The binder covered a mostly helical patch of a DUF5615 domain-containing protein, where acidic and basic side chains surrounded a leucine and a proline. Every structure and binding effect described here was predicted by computation, and none was measured.

Target sequence: MSAPSSQPVELALDEMFSPKIAEVLRERGHTVVAVVERLDLRAMTDDDLYTWATAERHWLLTENAKDFRPIMLRALQSDSATAGLLFTSSRTFLRSRHNPAPLIEAVHAWLLKGPPAPPLTEDWLFRATD

Starting nanobody sequence: QVQLQESGGGLVQTGGSLRLSCKASGRTSNIRQMAWSRQAPGKQREFVASIFWDDGATYYSGSVKGRFTVSRDNAKETVYLQMNDLKPEDSAVYYCAALEAVDDGGDKTYTDYWGRGTQVTVSS

Co-folded model of the target and the binder:
């Protein structure tokens, strides 16, 4: 029996997320970067950001499944390396830029649990429960 | 409140070199990072290269890595883009950008500023 590789999950937060979320998660020991904190990432198209996330082995948290899932599917269809996509919506986490605490707790719980096992390359974020 | 002025664009032959400059002025004390992006006609603006103001860490797009070098002169508040081995696909308007990070008593506010751009044309 061999244990699965226990690689730390690295997460990038797309532009719609407050950088406070990344700051708090980093204080809790996670590797998290927010796109809004990095000029190179803010300047990227969705295609370039996905390529960056793939190269840097990050999962990407976004509300924009419409734009990112097709990019990921093209990478899968060409048998290319992929980044994982973590989806959420403003309906699940209302006004998260103004009140980020519920989103922070949900992402923290997701990071502790870890992403789904390969070959799964997407997941959905749900509110954390006690 | 940050103003950016690019210079150094022009016409150059394939395989040639060009050096762009971008001078920052105004409220520059909170600049965290500066970058170059470019936009060809009919295409989206794309990231080229960036440099962190304090520690000089650099990042490059795959299309320019190994050919372009970003550098800084903090005393002159200026960033440079040395472009070598230029190709026709490098033709674009090149924009300088700066990222300001201000701690306003609770959260950091990140604001980006952009120059007007300078044209680079690479002839075959």
């Amino acid at each position: 029996m061999s244990a699965p590789s226990s690689q730390p999950v690295e997460l990038a937060l797309d532009e719609m997320f407050s950088p406070k979320i990344a700051e708090v998660l980093r204080e809790r020991g996670h590797t998290v970067v927010a796109v809004v904190e990095r000029l190179d990432l803010r300047a990227m198209t969705d295609d370039d950001l996905y390529t960056w996330a793939t190269a840097e082995r990050h999962w990407l948290l976004t509300e924009n499944a419409k734009d990112f899932r097709p990019i990921m599917l093209r990478a899968l269809q060409s048998d290319s390396a992929t980044a994982g996509l973590l989806f959420t919506s403003s309906r699940t986490f209302l006004r998260s830029r103004h009140n980020p605490a519920p989103l922070i707790e949900a992402v923290h719980a997701w990071l502790l649990k870890g992403p789904p096992a390969p070959p799964l390359t997407e997941d959905w974020l749900f509110r954390a429960t006690d | 409140q940050v103003q950016l002025q690019e210079s150094g664009g022009g016409l150059v032959q394939t395989g040639g070199s060009l050096r762009l400059s971008c001078k920052a002025s105004g409220r520059t004390s909170n600049i965290r990072q500066m970058a170059w992006s470019r936009q060809a006609p009919g295409k989206q603006r794309e990231f080229v290269a960036s440099i962190f103001w304090d520690d000089g860490a650099t990042y490059y797009s795959g299309s320019v890595k190994g050919r372009f070098t970003v550098s800084r002169d903090n005393a002159k508040e200026t960033v440079y883009l040395q472009m070598n081995d230029l190709k026709p696909e490098d033709s674009a308007v090149y924009y300088c950008a700066a990222l300001e990070a201000v701690d306003d008593g609770g959260d950091k506010t990140y604001t980006d500023y952009w120059g007007r751009g300078t044209q680079v044309t690479v002839s075959s």

Residues were numbered sequentially along each chain, without an antibody numbering scheme. At the start, the binder's Q33, A35, A97 and L99 gathered around target L39, while its F52 and Y59 lay against target R38. Each trial was compared with the template, the best design up to that point.

## Trial 1: position 99

The first change was L to Q at position 99 in the binder's CDR3, where leucine packed against target R38, L39 and R42. Looking at this change, the predicted binding verdict was unfavorable. The variant could not be placed reliably on the target. Glutamine probably gave up hydrophobic contact without gaining a strong polar interaction.

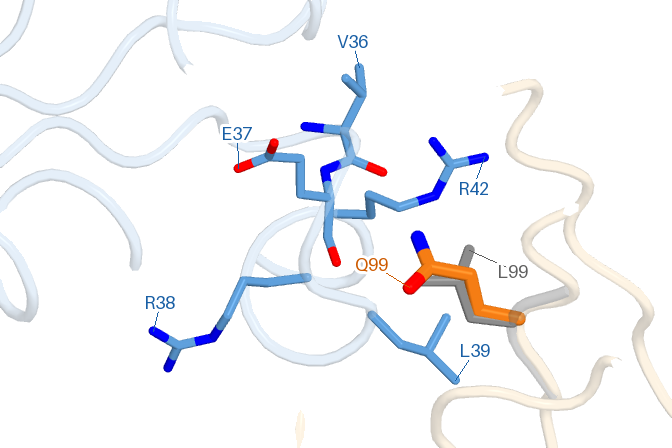
L to Q at position 99, laid onto the template's pose near target R38, L39 and R42, with the old side chain gray, the new one orange and target residues blue. Throughout, dashed lines are the polar contacts of just the one model drawn; some don't hold up in repeat predictions, and the text doesn't count them.

## Trial 2: position 110

Binder Y110, also in CDR3, rested on target P19 and E37 and was changed to A. The computed binding outlook was strongly negative. No dependable pose emerged, plausibly because a methyl group could not cover the surface that the ring had occupied.

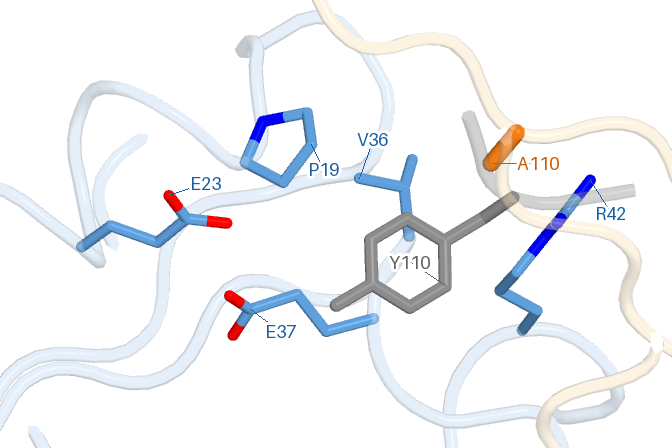
Y to A at position 110, near target P19 and E37.

## Trial 3: positions 50, 99 and 110

This trial combined S to G at position 50, L to F at position 99 and Y to L at position 110. In the template, S50 of CDR2 grazed target D40, L99 met R38, L39 and R42, and Y110 met P19 and E37. The predicted consequence was greatly weakened binding. The pose was uncertain, and the loss could not be assigned to any single change.

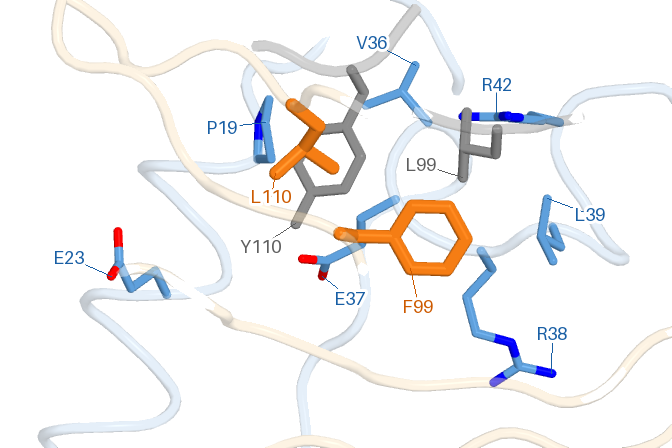
Y to L at position 110 and L to F at position 99, near target P19, E37, R38, L39 and R42.

## Trial 4: position 110

The tyrosine lying over target P19 and E37 was next changed from Y to H at position 110. The modelled verdict on binding was highly unfavorable, with no trustworthy placement. Histidine kept a ring, but perhaps one too small and polar to pack well against proline.

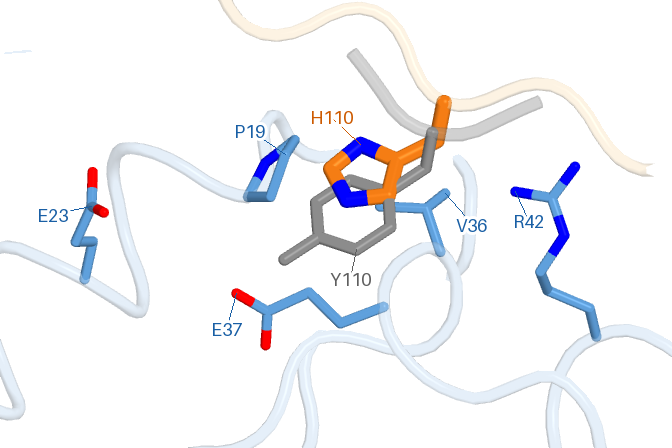
Y to H at position 110, beside target P19 and E37.

## Trial 5: position 110

Y to F at position 110 removed only the hydroxyl from the ring contacting target P19 and E37. The predicted binding outlook was neutral, and the template kept its tyrosine. Phenylalanine made the same contacts, suggesting that the six-membered ring mattered and the hydroxyl contributed little.

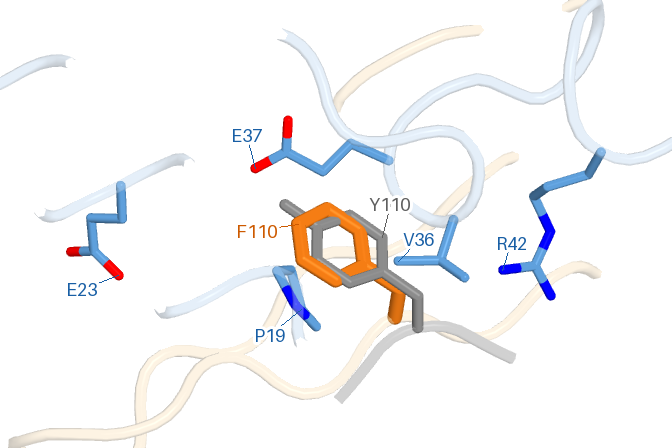
Y to F at position 110, with target P19 and E37.

## Trial 6: position 110

Y to W at position 110 enlarged the aromatic group facing target P19 and E37. The expected consequence was much weaker binding, and the complex was not modelled with confidence. Taken with the earlier substitutions, this implied a site that accommodated a phenyl-sized ring rather than any aromatic side chain.

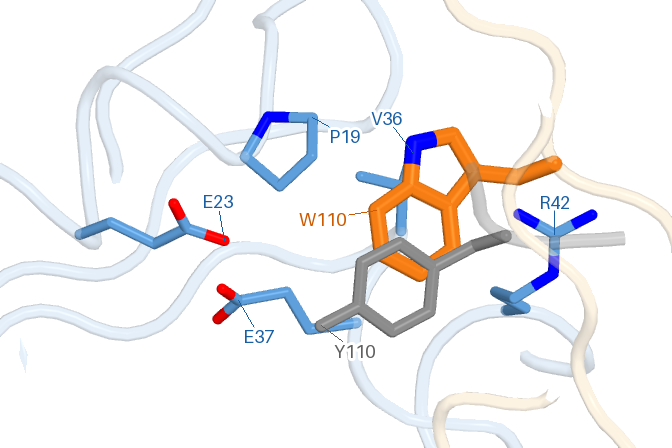
Y to W at position 110, facing target P19 and E37.

## Trial 7: position 103

D to E at position 103 lengthened an acidic CDR3 side chain that had no persistent contact with the target. Here the predicted binding verdict was favorable, and the variant became the template. The glutamate had no persistent contact either, so the interface offered no explanation for the gain.

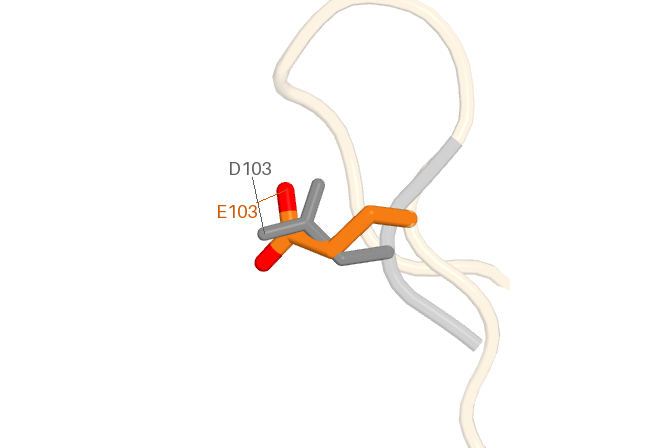
D to E at position 103, with no target residue close enough to be drawn.

## Trial 8: position 112

Binder D112, in CDR3, formed a salt bridge with target R42 and was changed to E. The computed outlook for binding was about the same, so the change was not adopted. Glutamate retained the bridge and added packing against L39 and R42. Either acid apparently reached the arginine adequately.

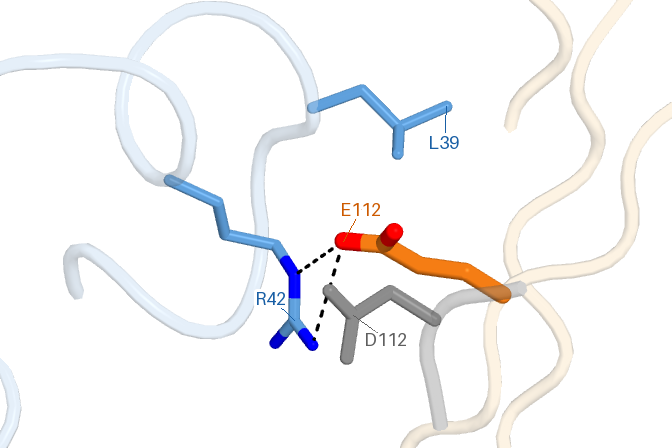
D to E at position 112, near target L39 and R42.

## Trial 9: position 112

D to Y at position 112 replaced the same partner of target R42 with a neutral ring. As a consequence, predicted binding weakened sharply, and no reliable pose was found. Since both acids were tolerated, loss of the negative charge was a likely cause, although the added bulk could also have interfered.

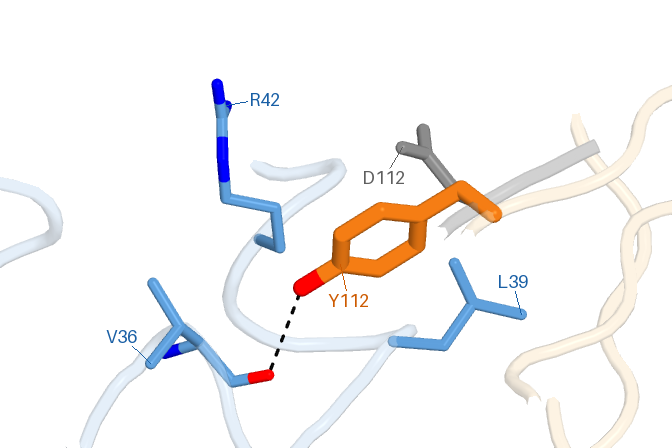
D to Y at position 112, near target V36, L39 and R42.

## Trial 10: positions 33, 97 and 99

Q to W at position 33, A to M at position 97 and L to N at position 99 were made together. All three original residues touched target L39. Q33, in CDR1, also hydrogen-bonded to the L39 backbone and to D40, while L99 reached R38 and R42. For this combination, the predicted binding verdict was very unfavorable, and the placement was doubtful. Crowding around L39 or lost hydrogen bonds could have been responsible, but the individual effects were not separable.

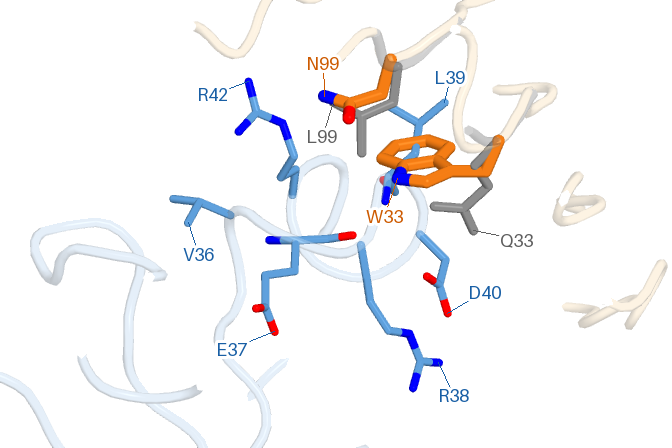
Q to W at position 33 and L to N at position 99, laid onto the template's pose near target R38, L39, D40 and R42.

## Trial 11: position 32

R to W at position 32 altered a CDR1 residue with no consistent target contact. The modelled binding outlook was negative. The variant lacked a convincing pose, and the template's contacts did not explain why.

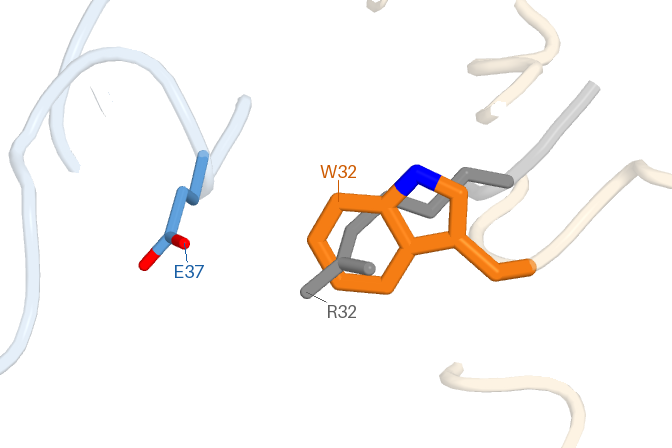
R to W at position 32, near target E37.

## Trial 12: position 99

L to D at position 99 put a short acid where leucine packed against target R38, L39 and R42. The predicted consequence was greatly strengthened binding, and this variant became the template.

D99 formed a salt bridge with target R42, and the pose shifted. Binder Q33 gained a hydrogen bond to the E37 backbone and lost its bond to D40, while F47 gained contact with L39 and A97 lost it. Binder R32 also came near the like-charged R42. Because neutral glutamine had fared worse than leucine, the benefit probably came from charge pairing rather than polarity alone.

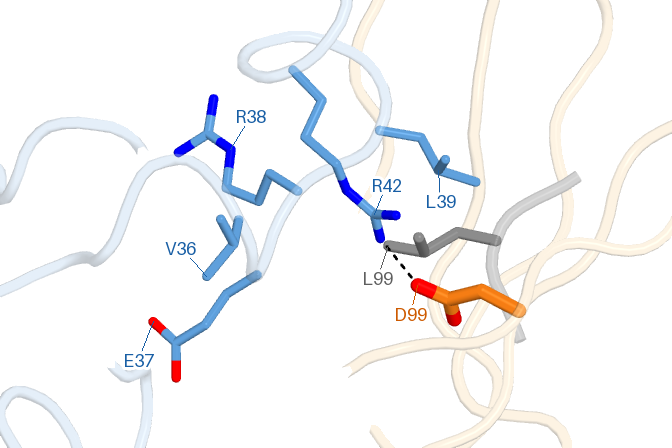
L to D at position 99, near target R38, L39 and R42.

## Trial 13: position 32

Binder R32 now hydrogen-bonded to the backbone of target E37 and lay close to R42. Looking at R to Y at position 32, the computed binding verdict was strongly unfavorable, with no secure pose. Both aromatics tried here had done poorly, which suggested that this loop position suited a flexible, basic side chain better than a bulky ring.

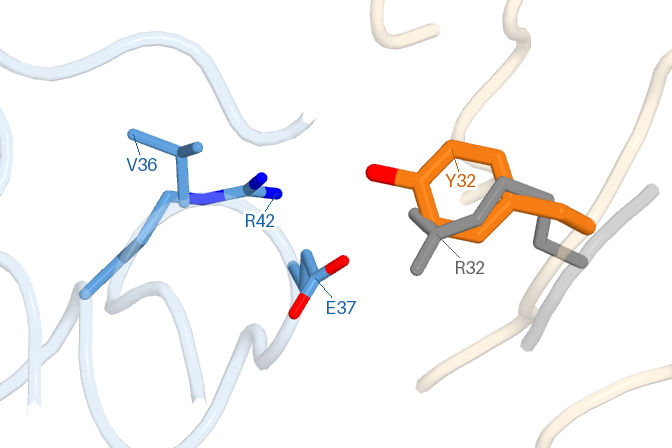
R to Y at position 32, near target V36, E37 and R42.

## Trial 14: positions 32, 108 and 112

This trial combined R to K at position 32, K to R at position 108 and D to E at position 112. R32 bonded to the target's E37 backbone near R42, and D112 paired with R42. K108, in CDR3, packed on target P19 and K20, formed a salt bridge with E23 and made a backbone hydrogen bond to R97. The predicted binding outlook was positive, and all three changes entered the template.

K32 made no lasting target contact, R108 kept the lysine's interactions, and E112 added packing on L39 to its salt bridge. Elsewhere, binder Q33 gained contact with R38, D99 with L39, and D107 hydrogen-bonded to S18. Reduced repulsion from R42 may have helped, but no single change could be credited, and E112 alone had been neutral in an earlier template.

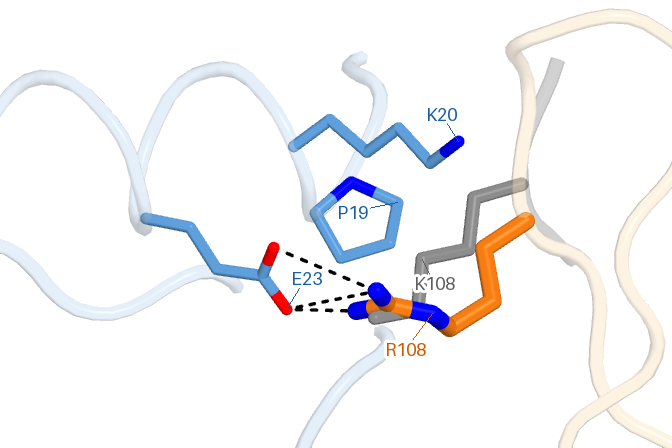
K to R at position 108, with target P19, K20 and E23.

## Trial 15: position 108

R to G at position 108 removed the side chain that lay on target P19 and K20 and paired with E23. The expected consequence was a large loss of binding strength. Glycine only brushed P19, and the backbone bond to R97 disappeared. The salt bridge that binder E103 had by then formed with K20 was also lost, as was the bond from D107 to S18. The long basic side chain therefore seemed to hold this stretch of CDR3 in place.

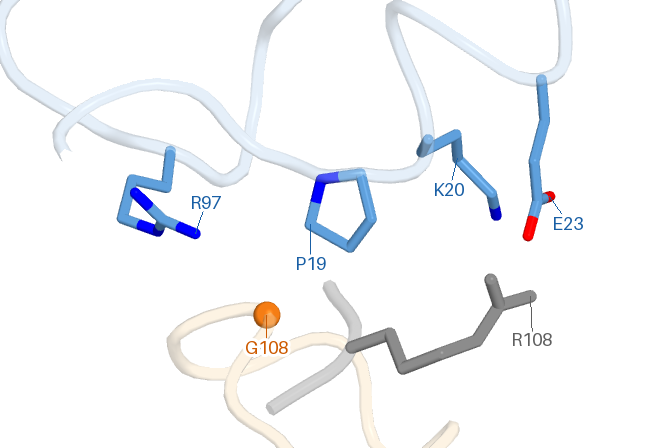
R to G at position 108, near target P19, K20, E23 and R97.

## Trial 16: position 99

D to W at position 99 replaced the acid that touched target L39 and paired with R42. The predicted verdict on binding was markedly unfavorable, and the pose could not be established. Tryptophan removed the charge pair and was probably too large for the space.

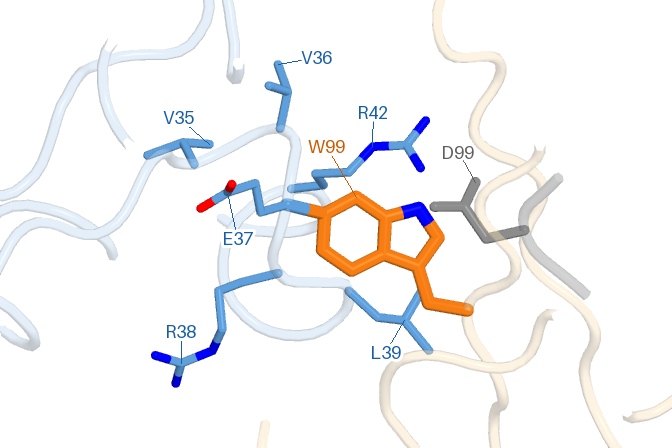
D to W at position 99, near target R38, L39 and R42.

## What the predictions favored

The best design came from trial 14 and carried K32, D99, E103, R108 and E112. It was predicted to bind far better than the starting nanobody, with a confidently modelled interface.

Final sequence: QVQLQESGGGLVQTGGSLRLSCKASGRTSNIKQMAWSRQAPGKQREFVASIFWDDGATYYSGSVKGRFTVSRDNAKETVYLQMNDLKPEDSAVYYCAADEAVEDGGDRTYTEYWGRGTQVTVSS

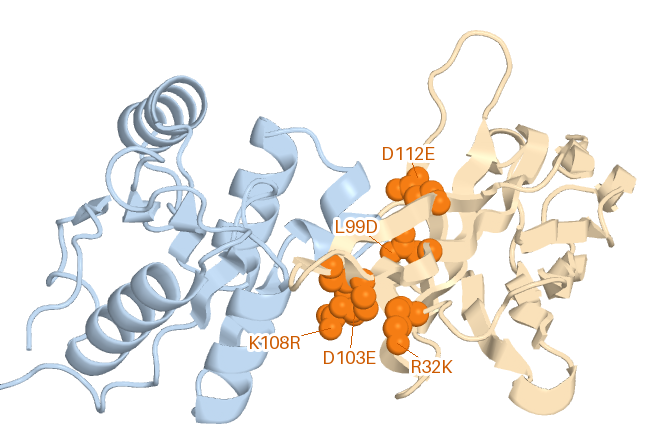
The final complex, with the target pale blue, the binder pale orange and side chains differing from the start shown as orange spheres.

The predictions favored acids facing target R42, with aspartate at binder position 99 and either acid at 112. They also favored tyrosine or phenylalanine at 110 over target P19 and E37, and a long basic residue at 108 reaching E23. Binder E103 and D107 complemented target K20 and R97, while Q33, A35, F47, F52 and Y59 covered the R38 to D40 stretch, although most of these residues were never tested individually.

The changes to avoid, on these predictions, were aromatics at 32, glutamine or tryptophan at 99, glycine at 108, alanine, histidine or tryptophan at 110, and tyrosine at 112. Overall, the modelled surface rewarded matched charges and closely fitted side chains over added bulk.